Scientist: What is the target here?

Colleague: It is elongation factor 1-beta from Methanothrix, an archaeon; this protein helps its partner elongation factor exchange GDP for GTP during translation. The binder is a nanobody, and numbering runs sequentially along each chain.

Scientist: Here are the two starting sequences.
Target: MGDAAVRMKVMPESTDVDLEKLAEDIRKAVPSFARMHAIEQKPIAFGLKALIVVTIMDDKGGRSPDEIEEAVRKLPGVESVEVEEVGLI
Starting nanobody: QVQLQESGGGLVQAGGSLRLSCAASGTISRIIVMGWYRQAPGKERELVASIFSNGHINYADSVKGRFTISRDNAKNTVYLQMNSLKPEDTAVYYCAVLVVLPSPSNAVRLYWGQGTQVTVSS

Predicted structure:
């Protein structure tokens, strides 16, 4: 019985996006089979910061990191979501 | 691969104008933001102007009212119209483009141009 950590880079669509609000929307959007571990801001370019999001899920529960990614991608103010790493813990 | 083709620049007298352009090509899903940085000798590279895909535009305080950024979406090209140039605008100007690469990665990547010298004489 193991868990998987899913790290995603979430890019806002502009510098006008309220990153604190987006972070809270992300926490609410994470599907019930996963749990929030951390959200950090990372400067990228042009005054944009990404949110680096780590969630934890059961690696053998029959669910996919893609479901987490898609839930986040649908939120207002999100330009892109990139799954950077999926690692067993 | 993404390539940036820069043009414009050169030597101009104070009060004059120049227009820089930068065309992005290659394997791109979409462009998030395009813009220009500049770096004068002995100084750090600074953001000059940017234009986001949603239409938002930002300018450095030092260039507001004198520079205008615009884009041609059909050509993935950004332009910087530089009016009322001053000697302190002398720098190497770098185009920068933040893009989303296509599936499967959907990676966000920053690309830089090679730089274009702008020299403003008194």
């Amino acid at each position: 019985m193991g868990d998987a950590a899913v790290r995603m880079k979430v890019m806002p669509e502009s510098t006008d996006v309220d990153l604190e609000k987006l972070a809270e929307d992300i926490r609410k959007a994470v599907p019930s089979f996963a749990r929030m571990h951390a959200i950090e801001q990372k400067p990228i370019a042009f005054g944009l910061k990404a949110l680096i999001v780590v969630t934890i899920m059961d690696d053998k529960g029959g669910r996919s990191p893609d479901e987490i990614e898609e839930a986040v991608r649908k939120l207002p103010g999100v330009e892109s979501v990139e799954v950077e790493e999926v690692g067993l813990i | 691969q993404v390539q940036l083709q820069e043009s414009g620049g050169g030597l101009v007298q104070a009060g004059g104008s120049l227009r820089l352009s930068c065309a992005a090509s290659g394997t791109i899903s979409r462009i998030i933001v395009m813009g220009w940085y500049r770096q004068a000798p002995g100084k750090e590279r600074e953001l000059v102007a940017s234009i986001f895909s949603n239409g938002h535009i930002n300018y450095a305080d030092s260039v507001k009212g004198r520079f205008t950024i615009s884009r041609d979406n059909a050509k993935n090209t950004v332009y910087l119209q530089m009016n009322s140039l001053k000697p302190e605008d002398t720098a190497v100007y770098y185009c920068a483009v933040l893009v989303v690469l296509p599936s499967p990665s959907n990676a966000v990547r920053l690309y830089w141009g090679q730089g274009t010298q702008v020299t403003v004489s008194s």
Where does the nanobody sit?

Colleague: In the starting model it covers strands and a nearby loop of the target. Target F46 is the hub, touched by binder residues V33, Y37, L47, S50, A96 and L98. Around it lie greasy target residues M11, I44, A45 and L48, a polar loop with S14 and D16, and charged residues K9, E79 and E82. Binder R30 forms a salt bridge with target E79. All of this, structures and effects alike, is computed and judged at the binding interface, not measured, so whether any design really binds is unknown.

Scientist: The starting design is the first incumbent, then. Quick q: does A96R, in CDR3, make the binder bind the target better?

Colleague: Yes, predicted binding goes up, and A96R is carried forward. A96 rests on target F46, and R96 still does. Elsewhere, I32 gains target M11, L98 lets go of F46, and R109 no longer sits near the like-charged K9. My inference is that arginine's longer side chain can cover more of the F46 ring than alanine's single methyl, though the contacts alone don't settle it.

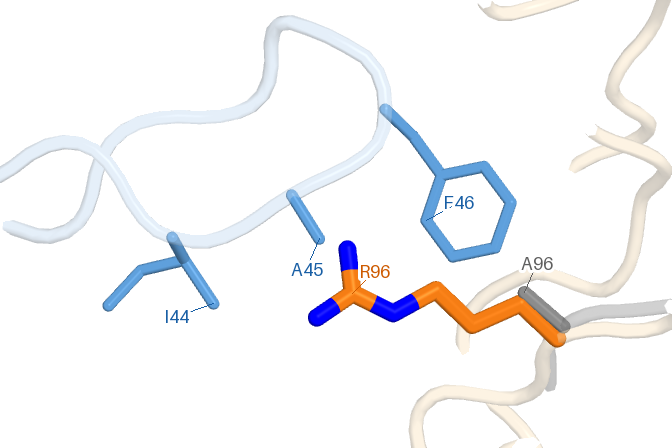
Close-up of A96R, with the old side chain in gray, the new one in orange and target residues I44, A45 and F46 in blue. In every panel, a dashed line is a polar contact in that particular model; some don't hold up in repeat predictions, and the text doesn't count them.

Scientist: Next round, in CDR1: is V33S deleterious to binding of the target?

Colleague: Yes, strongly deleterious by prediction, so the incumbent stays. V33 lies against target F46. With S33, the model no longer places the binder reliably, so there are no new contacts to read. A likely reason is that serine is small and polar, a poor substitute for a greasy side chain facing an aromatic ring.

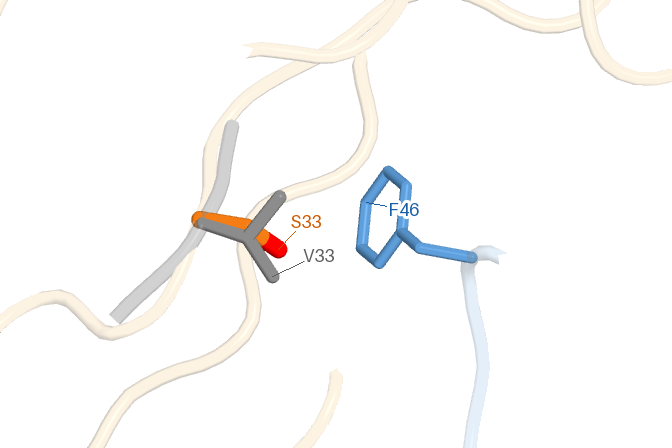
V33S laid onto the earlier design's pose, with target residue F46 drawn.

Scientist: In what direction, if any, would G35R, also in CDR1, move binding to the target?

Colleague: Sharply downward, the predictions say, and the edit is dropped. G35 has no side chain and only grazes target F46. R35 leaves the model without a dependable placement. I'd infer that this spot near F46 has little room for something so large and charged.

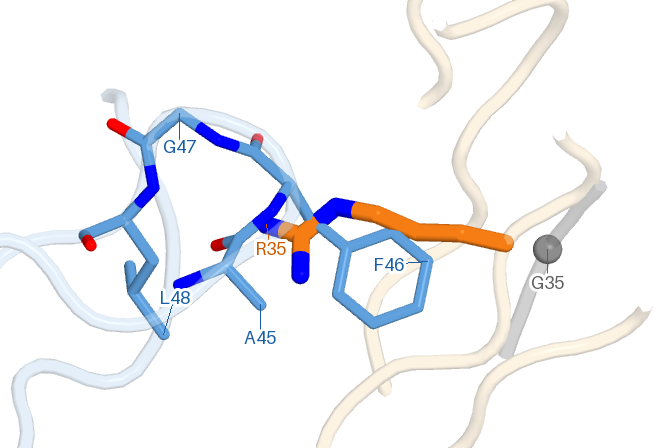
G35R laid onto the earlier design's pose, with target residues A45, F46, G47 and L48 drawn.

Scientist: This round pairs two CDR2 edits, F52R and N54Q. Does the pair sacrifice binding strength?

Colleague: Yes, a great deal of predicted strength is sacrificed, and the incumbent holds. F52 packs against target S14, T15 and L48, while N54 only brushes E13 and S14. With both changed, neither new residue has a trustworthy position. Swapping a greasy aromatic for a charged side chain next to L48 is a plausible cause, but this round can't separate the two edits.

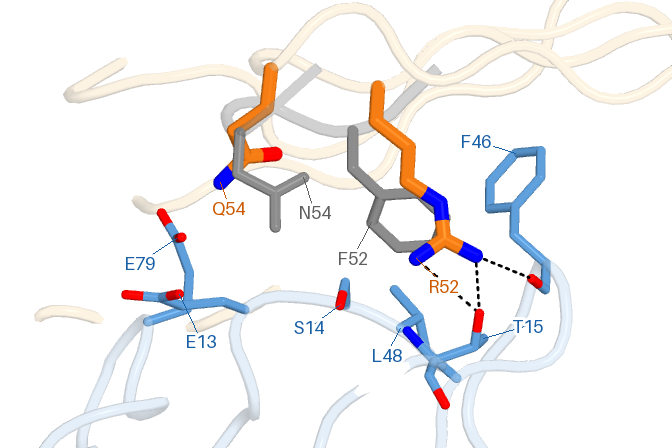
Close-up of F52R and N54Q, with target residues E13, S14, T15, F46, L48 and E79 drawn.

Scientist: Another pair: H56L in CDR2 and N106G in CDR3. Quick q: do they make the binder bind the target better?

Colleague: Yes, binding is predicted to improve, and both edits join the incumbent. The contacts don't explain why. H56 touches target S14 and D16 and hydrogen-bonds to T15 and D16; L56 keeps only its packing on D16. N106 and G106 alike merely skim the strand around V81 and E82. I32 also loses M11, and V108 loses a backbone hydrogen bond to E82. The credit belongs to the pair, since neither edit is tried alone.

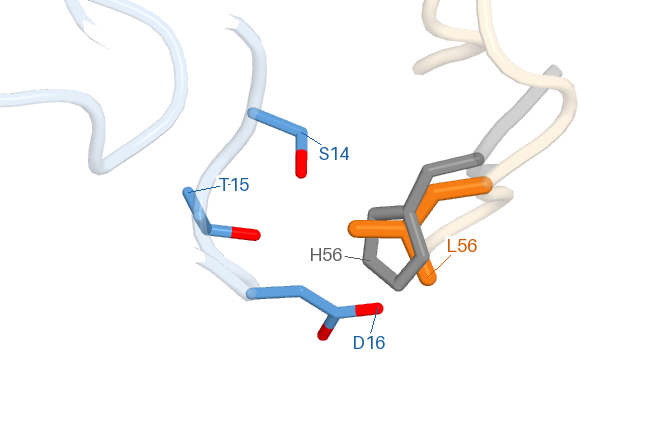
Close-up of H56L, with target residues S14, T15 and D16 drawn.

Scientist: Is A107N, in CDR3, deleterious to binding of the target?

Colleague: Yes, it is predicted to be deleterious, so A107 stays. Yet the contacts hardly differ: A107 lightly touches target E82, and so does N107. Asparagine is bigger and more polar than alanine, but nothing in the model shows how that would hurt, so I'd leave the cause open.

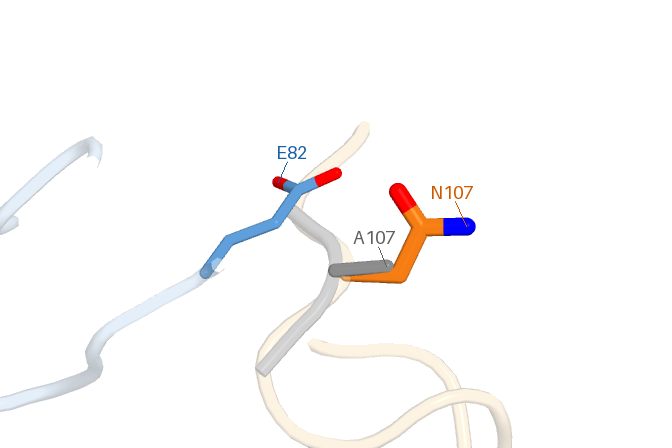
Close-up of A107N, with target residue E82 drawn.

Scientist: Back to CDR2. In what direction, if any, would N54H move binding to the target?

Colleague: Downward, by prediction, and the incumbent keeps N54. In the current incumbent, N54 hydrogen-bonds to target S14. H54 loses that bond and just grazes E13, while neighboring F52 gives up its contact with T15. The lost hydrogen bond is the likeliest reason, as histidine's bulkier ring doesn't replace it here.

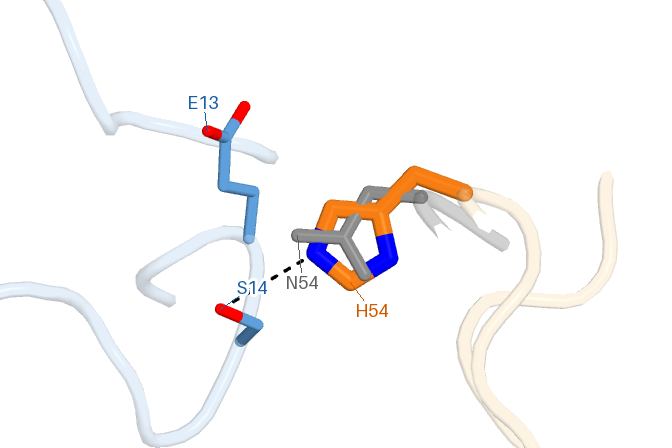
Close-up of N54H, with target residues E13 and S14 drawn.

Scientist: Does S53R, right beside it, sacrifice binding strength?

Colleague: No, predicted strength improves, and R53 enters the incumbent. S53 makes only slight contact with target E79, whereas R53 forms a salt bridge with it. Opposite charges meeting is the natural explanation: a short, neutral serine can't offer that to a glutamate. R30 already pairs with E79, so this acidic residue now has two arginines on it.

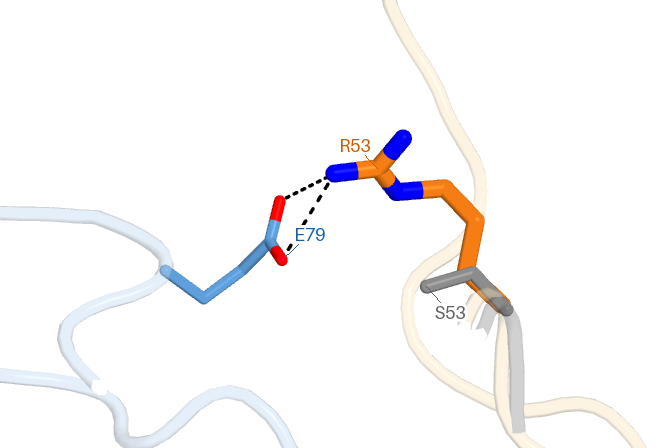
Close-up of S53R, with target residue E79 drawn.

Scientist: Quick q: does S105E, in CDR3, make the binder bind the target better?

Colleague: No, predicted binding stays about the same, so the incumbent is kept. S105 lies lightly against target E69, R73, V81 and E82. E105 ends up close to E69, which carries the same negative charge, while A107 gains packing on E82. Perhaps the small gain offsets the mild repulsion.

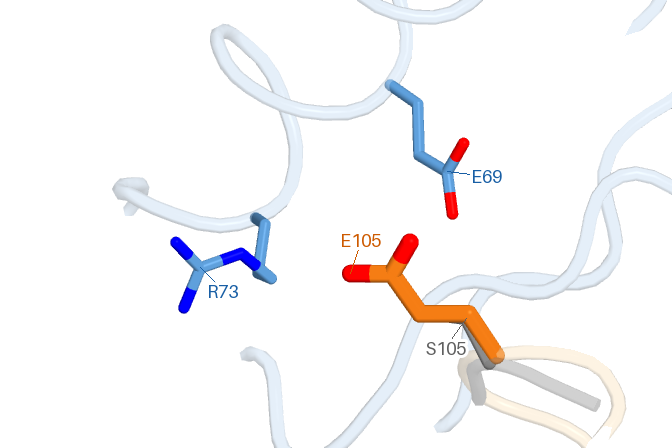
Close-up of S105E, with target residues E69 and R73 drawn.

Scientist: Is L110R, further along CDR3, deleterious to binding of the target?

Colleague: No, it is predicted to be neutral, and L110 stays in the incumbent. L110 packs on target I44 and A45. R110 keeps both contacts, and its side chain adds a hydrogen bond to the backbone of I44. I'd infer that the long carbon chain of arginine stands in for leucine's greasy surface, with the extra bond bringing no clear net gain.

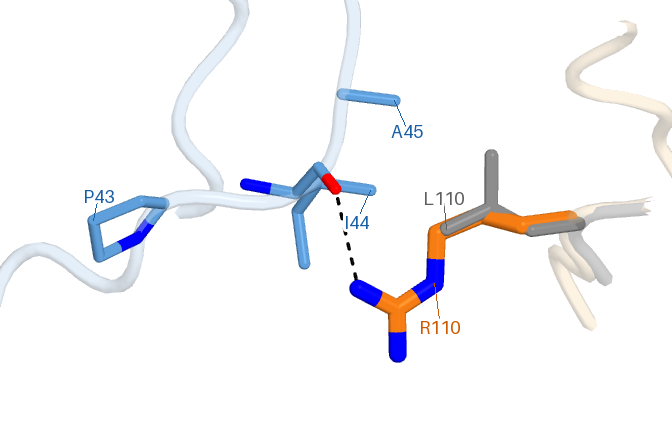
Close-up of L110R, with target residues P43, I44 and A45 drawn.

Scientist: F52 comes up again, this time alone. In what direction, if any, would F52S move binding to the target?

Colleague: Steeply downward in the predictions, so F52 remains. It packs on target S14, T15 and L48, and S52 holds no steady contact at all. Y37 also loses its hydrogen bond to the F46 backbone, and N54 its bond to S14; L98 touching F46 again doesn't make up for it. The simplest inference is that serine is too small and polar to replace the phenylalanine ring. Here, the loss can be pinned on position 52.

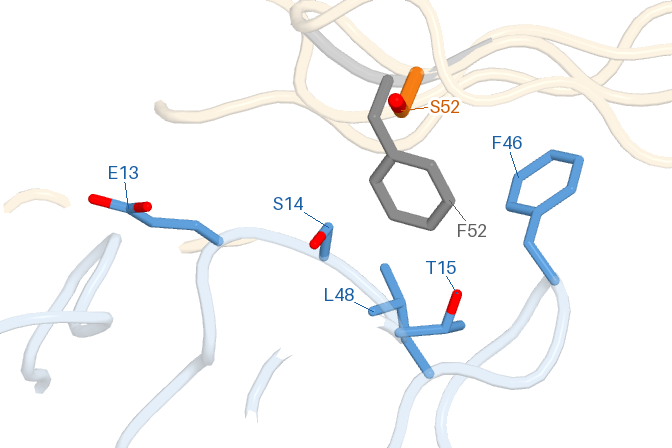
Close-up of F52S, with target residues E13, S14, T15, F46 and L48 drawn.

Scientist: Now G35L together with F52N. Does this pair sacrifice binding strength?

Colleague: Yes, much of the predicted strength goes, and the incumbent stands. G35 barely meets target F46, and F52 covers S14, T15 and L48; after the edits, neither L35 nor N52 can be placed with any assurance. Losing the aromatic ring probably matters, given what F52S does alone. Whether L35 does harm of its own can't be told from this pair.

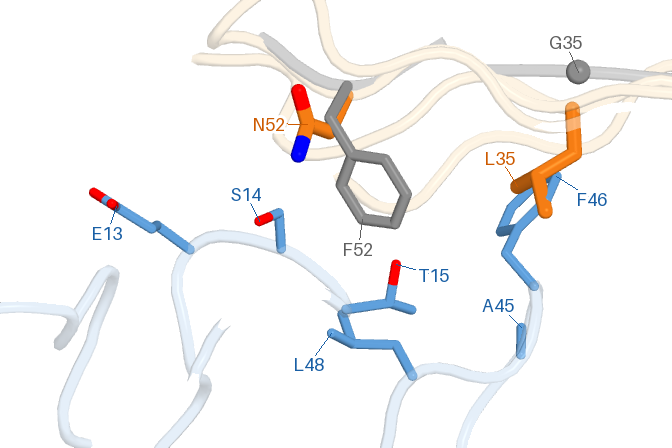
F52N and G35L laid onto the earlier design's pose, with target residues E13, S14, T15, A45, F46 and L48 drawn.

Scientist: Two CDR3 edits at once: R96P and L98V. Quick q: do they make the binder bind the target better?

Colleague: No, binding is predicted to stay about level, so neither is adopted. P96 still packs on target F46, as R96 does, and V98 touches F46 as well as I44. The loop also gains backbone hydrogen bonds, from G106 to S80 and from V108 to K9. Against that, R53 loses its salt bridge with E79, L110 loses I44, and R109 comes near the like-charged K9. Gains and losses may cancel, but the share of each edit is unknown.

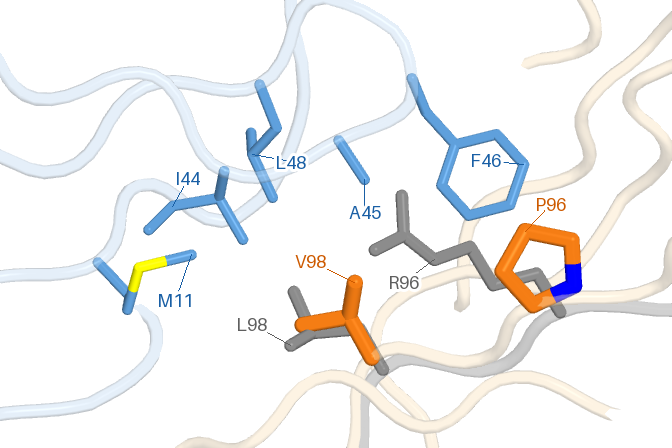
Close-up of L98V and R96P, with target residues M11, I44, A45, F46 and L48 drawn.

Scientist: Position 96 once more. Is R96W deleterious to binding of the target?

Colleague: Yes, severely so by prediction, and R96 stays. That may surprise, because W96 packs on target A45 as well as F46. But L110 loses I44, and R109 again sits near K9. Tryptophan's rigid bulk may be displacing its neighbors, though these contact changes seem modest for so large a drop.

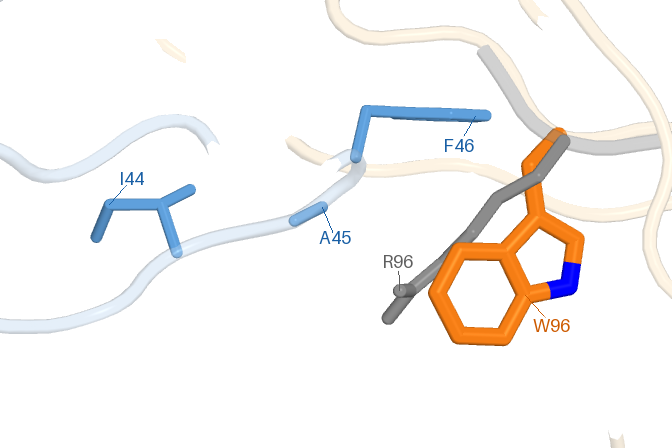
Close-up of R96W, with target residues I44, A45 and F46 drawn.

Scientist: In what direction, if any, would S105T move binding to the target?

Colleague: No direction; predicted binding stays put, and so does the incumbent. T105 makes the same light contacts as S105, with target E69, R73, V81 and E82. Threonine is just a slightly larger relative of serine, so a small effect is unsurprising.

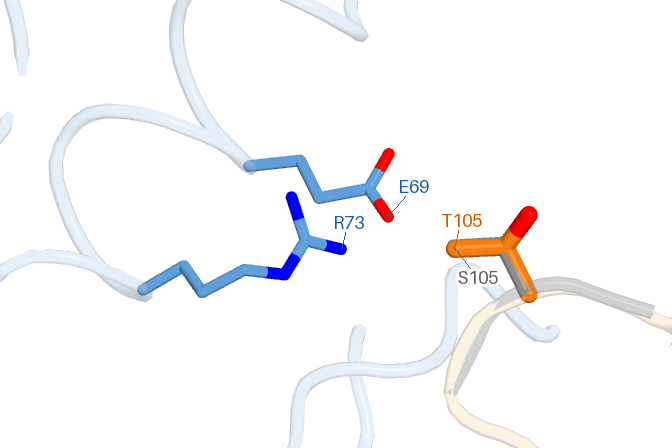
Close-up of S105T, with target residues E69 and R73 drawn.

Scientist: Does L110W sacrifice binding strength?

Colleague: Yes, a large part of the predicted strength is lost, and L110 is retained. L110 packs on target I44 and A45, but W110 only skims I44 and misses A45. R109 also moves close to K9. Tryptophan is greasy enough, so its size is the likelier problem.

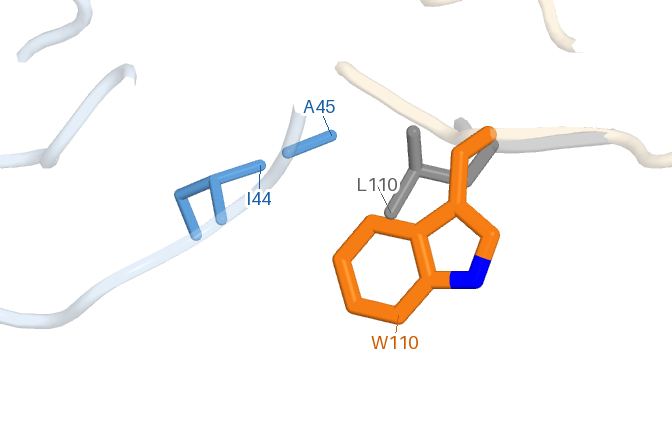
Close-up of L110W, with target residues I44 and A45 drawn.

Scientist: Which design do the predictions leave on top?

Colleague: The incumbent carrying A96R, H56L, N106G and S53R, which is predicted to bind far better than the starting design.
Final nanobody: QVQLQESGGGLVQAGGSLRLSCAASGTISRIIVMGWYRQAPGKERELVASIFRNGLINYADSVKGRFTISRDNAKNTVYLQMNSLKPEDTAVYYCRVLVVLPSPSGAVRLYWGQGTQVTVSS

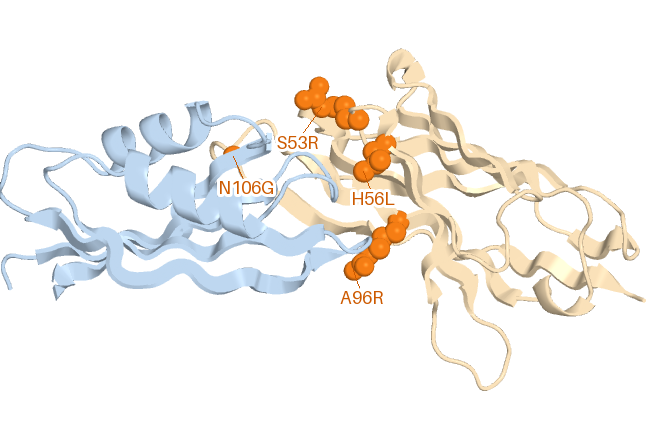
The whole final complex, with the target in pale blue, the binder in pale orange and the side chains that differ from the start as orange spheres.

Scientist: So what does this target want from a binder?

Colleague: First, the predictions favor a snug, mostly greasy cover over target F46. V33 serves there and serine does not. G35 is best left as glycine: arginine fails there alone, and leucine fails only in company with F52N. At 96, arginine does better than alanine and tryptophan does badly; proline holds level, but only alongside L98V.

Second, they favor an aromatic at 52 against S14, T15 and L48. Serine alone ruins it, and arginine and asparagine fail in pairs. Beside it, N54 suits S14 better than histidine does.

Third, they favor positive charge facing E79, from R53 and from R30, which is never varied.

Scientist: And the rest of CDR3?

Colleague: Position 110 accepts leucine or arginine over I44 and A45, but not tryptophan. Position 105 tolerates serine, threonine or glutamate with little change, so it offers little leverage. A107 is better left alone than changed to asparagine. L56 and G106 are worth keeping together, since their separate contributions are unknown.

What to avoid, then, is small polar residues where F46 or L48 needs greasy cover, and tryptophan at 96 or 110, even though it is greasy itself.